# Designing a minibinder for the strand face of a CHRD domain

A lone glutamate stands on a strand surface otherwise made mostly of aliphatic, aromatic and small residues. A binder has to satisfy its negative charge while covering the greasy ground around it. The target is a CHRD domain-containing protein from Gemmatimonadota, and the binder is a 93-residue minibinder. Everything below is computed: a model predicted the structures, and its score for the interface, not a laboratory assay, settled each outcome.

Target sequence: MTLSRRSARAAGTLLLLASASLTACDDETTAPAPERYVLALTGAAERPNAVVTNASGSAVLTVLGKDSIEYLMYVANGDSITASHIHAADANSSGPIMVFTFGGPVIGRVDGVFRYGYITRGGTFSGAFTFDSVLTRMRAGTAYLNVHSRKYAPGELRGQIVR

Starting binder sequence: MARERISKEEFKKMKGLPEYVKKRAEKRGEPPLVAFPDSSPPPPAGPKPKDRVDRMIELVEALIEYNEAAGFPPNPSLENFLDDLLEYREKIR

This is the structural model for those sequences.
């Protein structure tokens, strides 16, 4: 019997935010909401050909200041994962790798949190892409996150990065 | 199911959050977790270990809320991971 701490925290937070309008000076209301992208990772989203798979996933990416993107990736029923990346393309096409979120080694089985990490301005990017390229494309909806496997080398699970 | 507790002595032998999460999943009979970044360099001007766990909790809660809003059924592995993070945070206070 697991105690649900999520519900208690969410309720407490909402109450504090609701009272902010009565004070007009609540410091929590002066902080901007984080720039965050939450997306499903599916085979159906892969291009040019959708992938039929029992695997699935989800990811959250949060922009921290001007210099980093924090991400967490979940995969269910993953098998033989080789890599994951952010690519440059609209939702209807595939495109080049901009940055790695996972570069190996091959993982035989995944059913849980797959990756937690950061993309930073000082990090390594593919080709001529930069941190600013990644951020600009995320904001424009012309970037996608995907997960590659041995069975689906071009990609198995994909989600367009949109808000 | 009852959560098996990790003793203070067992916890002191662990090398941080990645090993903790791996051990918790193992105790539940779950498949081996992927290489949770156990050797990631600290982010530039990044949060302290305690603050990093809080941000991970926030991210996992955002995923759970997204799945609920999208009408997906609850994900036990994601829920269990959240519980592991909450327990870890209590142990590092």
């Amino acid at each position: 019997m697991t105690l649900s701490r999520r519900s208690a925290r969410a309720a407490g937070t909402l109450l504090l935010l609701a009272s902010a309008s009565l004070t007009a000076c609540d410091d929590e209301t002066t902080a901007p909401a984080p720039e965050r992208y939450v997306l499903a990772l599916t085979g159906a989203a892969e291009r040019p050909n959708a992938v039929v798979t029992n695997a699935s996933g989800s990811a959250v990416l949060t922009v921290l200041g001007k210099d980093s993107i924090e991400y967490l990736m979940y995969v269910a029923n993953g098998d033989s994962i080789t890599a994951s990346h952010i690519h440059a393309a609209d939702a209807n096409s595939s495109g080049p790798i901009m940055v790695f979120t996972f570069g190996g080694p091959v993982i035989g089985r995944v059913d849980g949190v797959f990756r937690y990490g950061y993309i930073t301005r000082g990090g390594t990017f593919s080709g001529a892409f930069t941190f600013d390229s990644v951020l600009t494309r995320m904001r424009a909806g012309t970037a996608y996150l995907n997960v590659h496997s041995r069975k689906y080398a071009p990609g198995e699970l994909r989600g367009q990065i949109v808000r | 199911m009852a959560r098996e507790r990790i003793s203070k002595e067992e916890f002191k032998k662990m090398k941080g959050l990645p090993e903790y999460v791996k051990k918790r999943a193992e105790k539940r009979g779950e498949p081996p977790l992927v290489a949770f970044p156990d050797s990631s360099p600290p982010p530039p001007a990044g949060p302290k270990p305690k603050d990093r766990v809080d941000r991970m909790i926030e991210l996992v809660e955002a995923l759970i809320e997204y799945n609920e809003a999208a009408g997906f059924p609850p994900n036990p592995s994601l829920e269990n991971f959240l519980d592991d993070l909450l327990e870890y945070r209590e142990k590092i206070r």

The glutamate is the target's E70. In the starting model, the binder's R55, on helix 4, forms a salt bridge with it, and E58 on the same helix pairs with the target's R36. Between and beyond these charges, the binder's L59, L63 and Y66 cover the target's V60, L72, A59, V38 and L39. On helix 5, L78 meets the target's Y74 and F81 meets V113. Each mutant below was built on the template, meaning the best design so far, and a mutation stays only if it improves the prediction.

## Helix 5 and the middle of helix 4

The first mutant changed E to L at position 87, on helix 5. Swapped into the template, this mutation is predicted not to alter binding, so the template stayed as it was. Neither E87 nor L87 makes a steady contact with the target, which plausibly explains the indifference. The one gain was elsewhere, where the binder's Y66 also reached the target's A40.

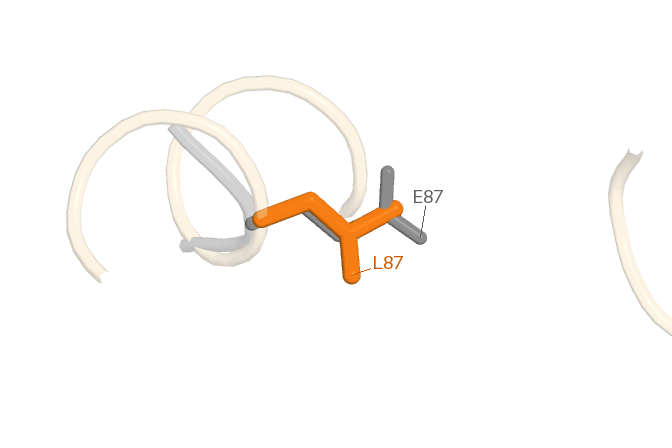
Close-up of E87L, with the old side chain gray and the new one orange; target residues are shown in blue, but none is close enough to be drawn here. The close-ups each come from a single predicted structure, whose polar contacts are dashed; the text follows the consensus of the predictions, so the two can differ.

The next mutant paired L to F at position 78 with F to W at position 81, both on helix 5. With the two together, the predicted association seems to deteriorate, and the template was kept. F78 still packed against the target's Y74, and W81 covered Y74 and G112 as well as V113. Meanwhile, the binder's V60, L63 and Y66 lost contacts with the target's L72, A59 and L39 respectively. The bulkier rings may have cost more on helix 4 than they gained, though the pair cannot be separated.

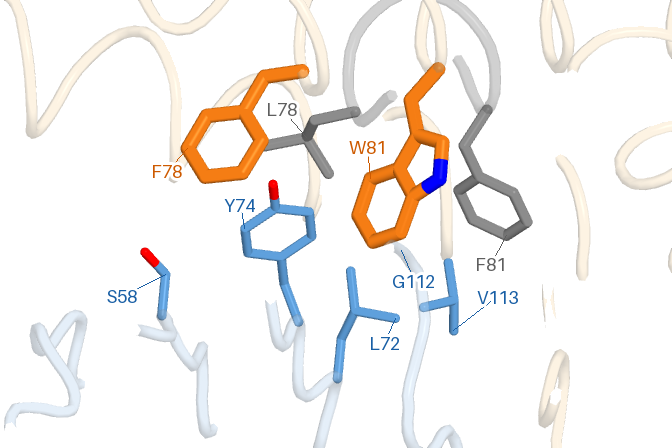
Close-up of L78F and F81W, with the target's S58, L72, Y74, G112 and V113.

Note on L to V at position 63, on helix 4: predicted binding stays put, and the template did not change. L63 had packed on the target's S58, A59 and V60, while the shorter V63 kept only V60. New contacts probably offset that loss: the binder's Y66 and F72 reached A40, and N67 formed a hydrogen bond with S58.

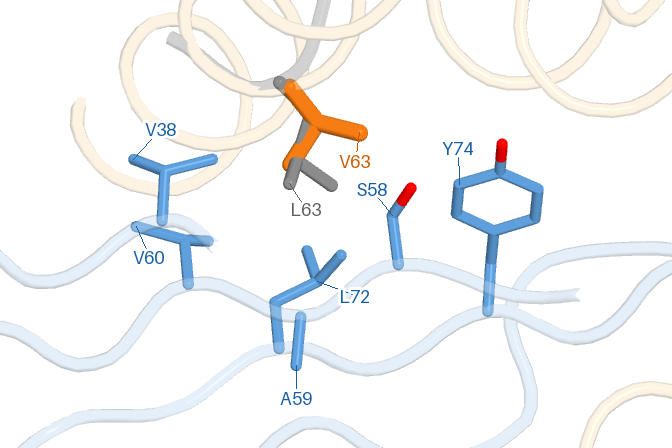
Close-up of L63V, with the target's V38, S58, A59, V60, L72 and Y74.

## Around E70 and Y74

The next mutant changed R to K at position 55, where helix 4 faces the target's E70. Carrying it, the design is probably a far weaker binder than the template, which was retained. R55 had packed on E70 and formed a salt bridge with it; for K55 the model gave no placement firm enough to read contacts from. Lysine keeps the positive charge, so charge alone does not seem to be enough. Arginine's broader head group, with more hydrogen-bonding capacity, may be what matters.

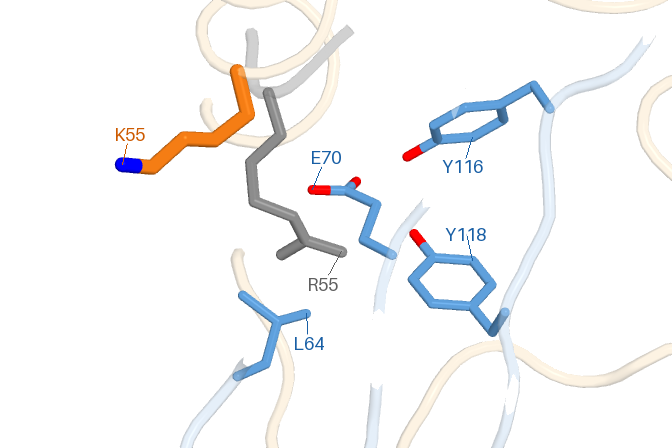
Close-up of R55K, with the target's L64, E70, Y116 and Y118.

Two mutations came next: I to D at position 64, on helix 4, and N to F at position 75, in the loop before helix 5. Against the target, this mutant is predicted to perform on par with the template, which stood. Position 64 had no steady contact before or after. N75 had both packed on the target's Y74 and hydrogen-bonded to it; F75 kept the packing but not the bond. Contact between two aromatic rings may make up for the lost bond.

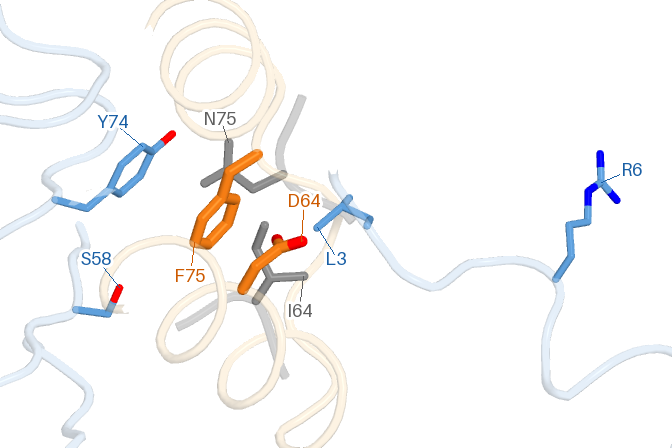
Close-up of I64D and N75F, with the target's L3, R6, S58 and Y74.

Another pair joined V to I at position 34, on helix 3, with R to Q at position 55. Engineered into the template, it is predicted to loosen binding severely, and it was dropped. V34 had packed on the target's I107 and V110, and R55 had held E70, but the mutant's binding pose was too uncertain to show what replaced them. Glutamine is neutral and cannot form a salt bridge with E70, a likely contributor, although V34I was never tested alone.

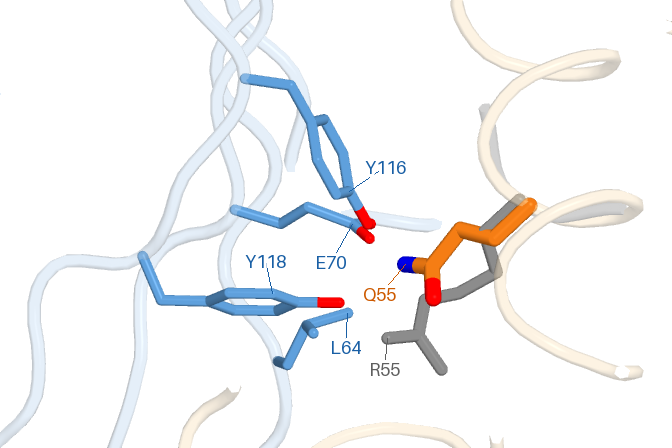
Close-up of R55Q, with the variant laid onto the earlier design's pose and the target's L64, E70, Y116 and Y118 drawn.

## Helix 3 beside the R109 to F114 stretch

Here P became N at position 32, on helix 3. Swapped into the template, this mutation is predicted to boost binding, and it was carried forward. P32 had only grazed the target's R109; N32 lightly touched R109, V110 and D111. Asparagine's polar amide plausibly suits this partly charged loop better than proline does. Elsewhere, the binder's Y66 and F72 both gained contact with A40.

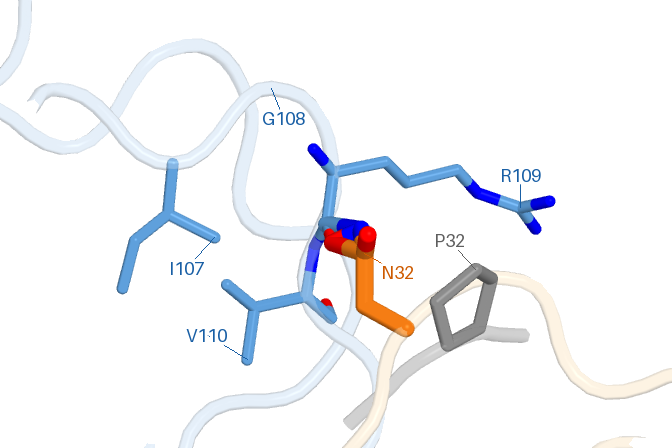
Close-up of P32N, with the target's I107, G108, R109 and V110.

The following mutant combined V to M at position 34 with F to N at position 36, both on helix 3. With them, the predicted association seems to deteriorate badly, and the template was kept. V34 had made light contact with the target's G112, V113 and F114, but M34 made none that held. F36 had packed on Y116, whereas N36 only brushed V113 and F114. The pose shifted, and the binder's P47 and V60 lost their contacts with Y118 and L72. Replacing an aromatic ring with a small polar group beside Y116 is a plausible cause, but V34M may share the blame.

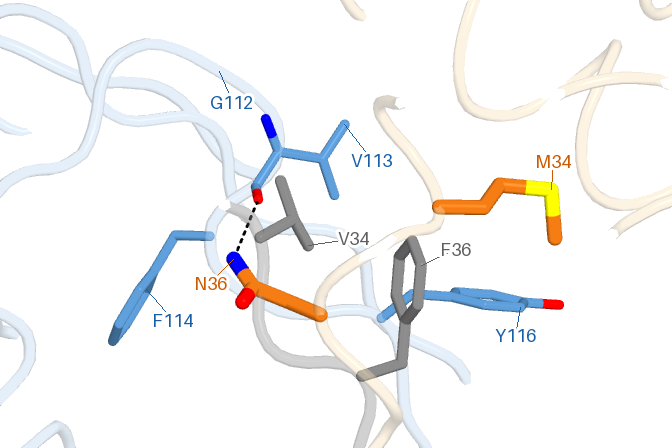
Close-up of V34M and F36N, with the target's G112, V113, F114 and Y116.

## The strand face under helix 4

Note on L to A at position 59, in the middle of helix 4: predicted binding goes down, and the mutation was not kept. L59 had packed on the target's V60, E70, L72 and Y116; A59 held only V60. Alanine is probably too short to cover the rest. The binder's R55 did gain contact with L64 and moved away from the like-charged R36, but this was not enough to compensate.

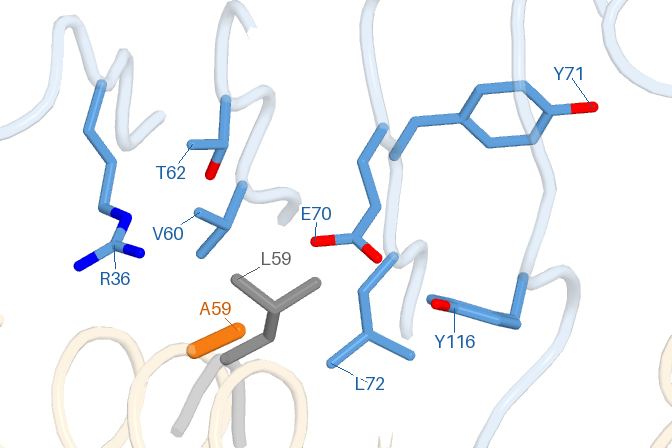
Close-up of L59A, with the target's R36, V60, T62, E70, Y71, L72 and Y116.

Position 59 then changed from L to I, together with Y to V at position 66, further along helix 4. Carrying both, the design is probably a stronger binder than the template, and both were carried forward. I59 packed on the target's V60 and L72 but gave up E70 and Y116. V66 kept V38 and A40 but gave up L39. As the pose shifted, the binder's R55 reached L64 and moved away from R36, A62 reached V38, and L63 reached L72, while P47 lost Y118 and the binder's V60 lost L72. Compact aliphatic side chains plausibly suit this greasy patch, but neither mutation can be credited alone.

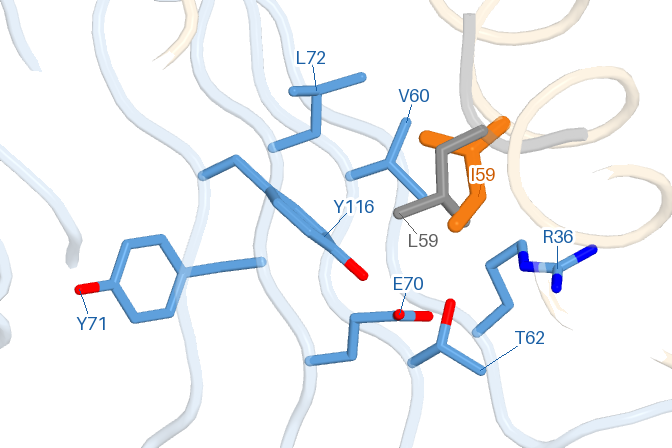
Close-up of L59I, with the target's R36, V60, T62, E70, Y71, L72 and Y116.

Next door, the binder's own V60 became I. Against the target, this mutant is predicted to perform on par with the template, which stayed unchanged. V60 had barely met the target's L72, and I60 packed on it properly, but the binder's L63 lost its contact with that same residue. One greasy contact seems simply to have replaced another.

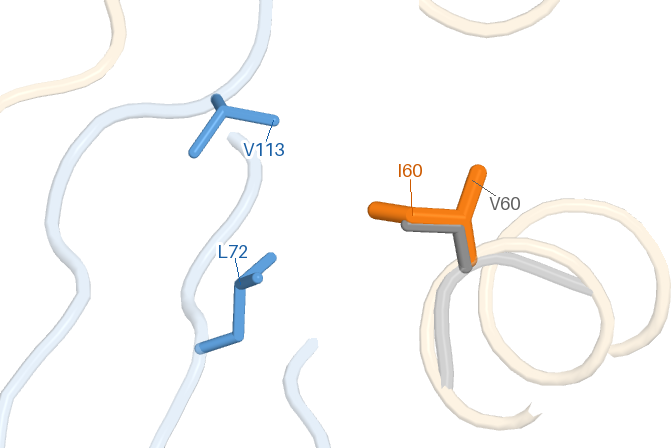
Close-up of V60I, with the target's L72 and V113.

## The loop between helices 4 and 5

In this loop, F became T at position 72. Engineered into the template, the mutation is predicted to loosen binding drastically, and it was rejected. F72 had packed on the target's A40, T42, S56 and G57; T72 made no steady contact. The pose moved too: the binder's S40, R55 and A62 lost contact with Y118, L64 and V38, and R55 again sat close to R36. The likely reason is size, since threonine is far too small to replace a phenyl ring here.

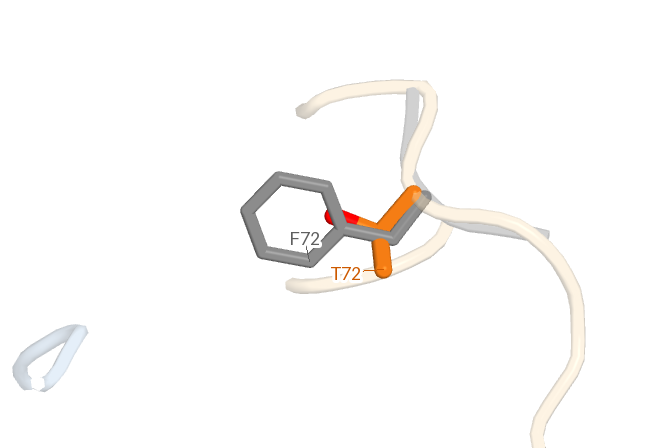
Close-up of F72T, with the old binder laid onto the new pose; no target residue is close enough to be drawn.

One residue along, P became N at position 73. Swapped into the template, this mutation is not predicted to alter binding, so P73 remained. Both side chains only skimmed the target's Y74, so there was probably little to gain or lose. The binder's S40 did lose its contact with Y118, without visible effect on the outcome.

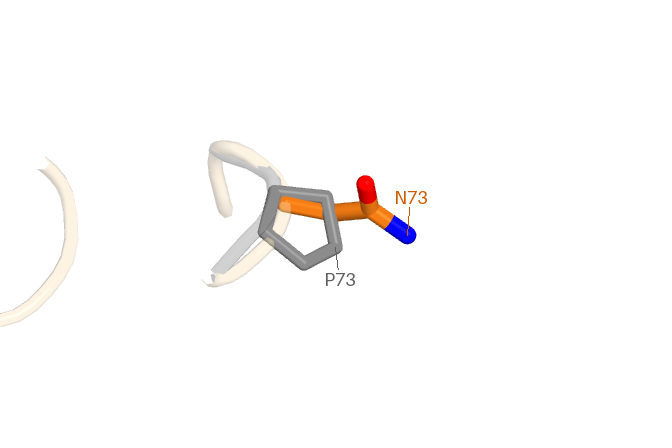
Close-up of P73N; no target residue is close enough to be drawn.

## The end of helix 3 and the loop beyond

At position 37, on helix 3, P became L. With it, the predicted association seems to improve, and the mutation was carried forward. This is puzzling at first, because P37 had packed on the target's Y116 and G117 while L37 touched nothing steadily. The pose shifted, however, and the side chain of the binder's N32 now packed on D111 and hydrogen-bonded to the backbone of D111 and V113. Those polar contacts may outweigh the lost packing, along with the lost S40 contact with Y118 and N75 hydrogen bond to D111.

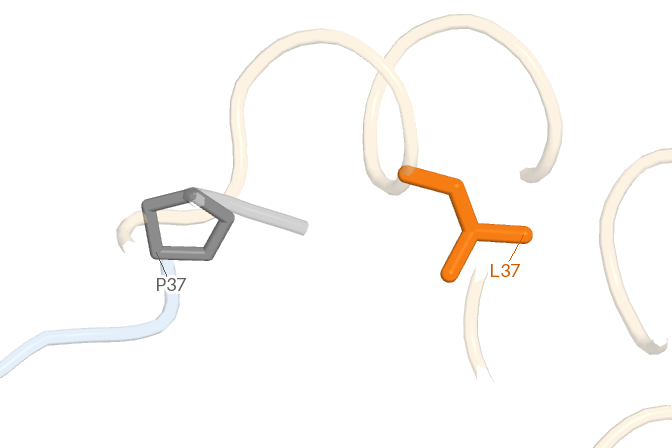
Close-up of P37L, with the old binder laid onto the new pose; no target residue is close enough to be drawn.

Note on S to F at position 40 with P to Q at position 47, both in the loop after helix 3: predicted binding goes up, and both were carried forward. S40 had barely met the target's Y116, while F40 packed on it. Q47 brushed L64, where P47 had held nothing. Nearby, the binder's S39 gained a hydrogen bond to R115, P41 packed on Y118, and R52 packed on Y116. An aromatic partner for Y116 is a plausible source of the gain, though P47Q was not separated from it.

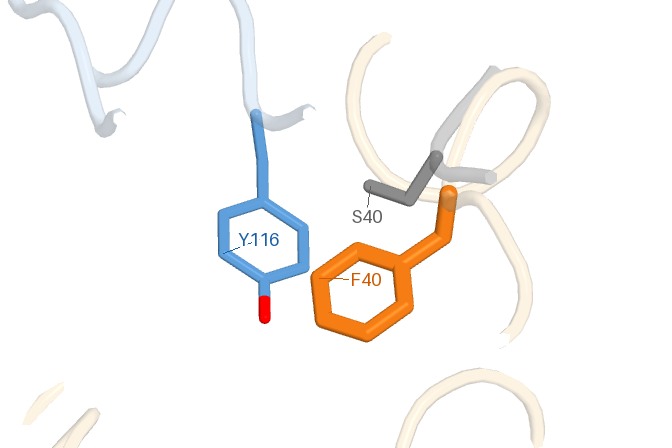
Close-up of S40F, with the target's Y116.

## The V60 and L72 patch, and Y74

The next mutant changed I to V at position 59, on helix 4, and F to L at position 81, on helix 5. Carrying both, the design is probably a weaker binder than the template, which was kept. V59 still packed on the target's V60 and L72, but L81 only grazed V113, where F81 had packed. The binder's R52 gained a hydrogen bond to Y116, while S39 lost its bond to R115. Both new side chains are smaller, so reduced greasy coverage is a reasonable guess, with the two effects inseparable.

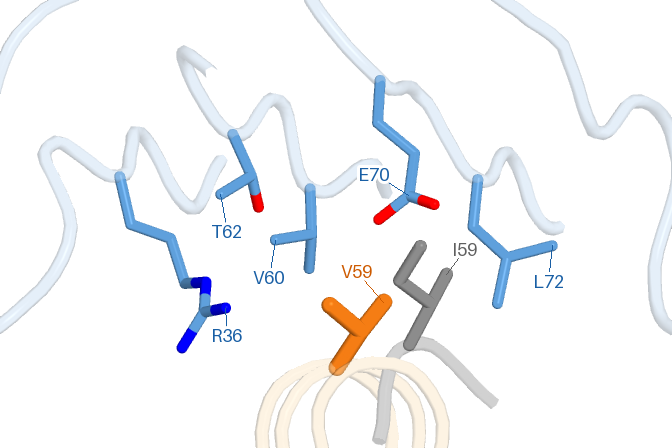
Close-up of I59V, with the target's R36, V60, T62, E70 and L72.

Finally, L became S at position 78, on helix 5. Against the target, this mutant is predicted to perform on par with the template, which was left unchanged. L78 had packed on the target's Y74; S78 only skimmed Y74 and V113. The binder's I59 gained contact with E70, but L63 lost S58, A59 and V60. More contact vanished than appeared, so the contacts do not explain why the prediction held.

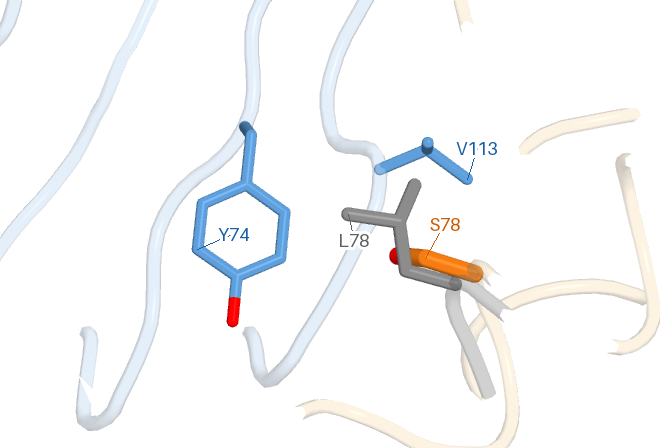
Close-up of L78S, with the target's Y74 and V113.

## The resulting design

The overall best is the template carrying P32N, P37L, S40F, P47Q, L59I and Y66V. It is predicted to be far better than the starting design, with a confidently modelled interface.

Final binder sequence: MARERISKEEFKKMKGLPEYVKKRAEKRGEPNLVAFLDSFPPPPAGQKPKDRVDRMIEIVEALIEVNEAAGFPPNPSLENFLDDLLEYREKIR

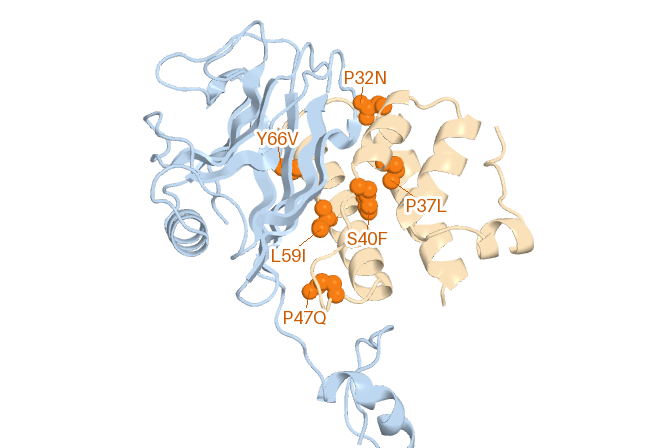
The whole final complex, with the target pale blue, the binder pale orange, and the side chains that differ from the start shown as orange spheres.

## What this target wants from a binder

The predictions favor an arginine at position 55, facing the target's E70. Lysine alone was far worse, and glutamine was too, though it came with V34I. The other charged pair, E58 with the target's R36, persists in the final model but was never tested.

They also favor a large aromatic at position 72, over A40, T42 and S56; threonine, the only alternative tried, was far worse. Position 59 needs a side chain that covers V60 and L72. Alanine fell short. Isoleucine did well alongside Y66V, and valine did poorly alongside F81L, so the ranking among the larger aliphatics is unsettled. Valine at 66 looks suitable over V38 and A40, with the same shared credit.

Near Y116, aromatics look right: F36 is worth keeping, and F40 worth having, though both were tested only in pairs. Asparagine at 32 suits the D111 to V113 backbone, and leucine at 37 is favored despite touching nothing steadily. F81 is the prudent choice over V113, since both replacements came in weaker pairs.

Positions 60, 63, 73, 78 and 87 tolerated the single changes tried, as 64 and 75 did together. That tolerance covers only those changes: serine passed at 78, while phenylalanine there belonged to a weaker pair. What to avoid, on these predictions, is giving up the arginine at E70, shrinking the side chains that cover the strands, or putting a small polar residue where an aromatic ring does the packing.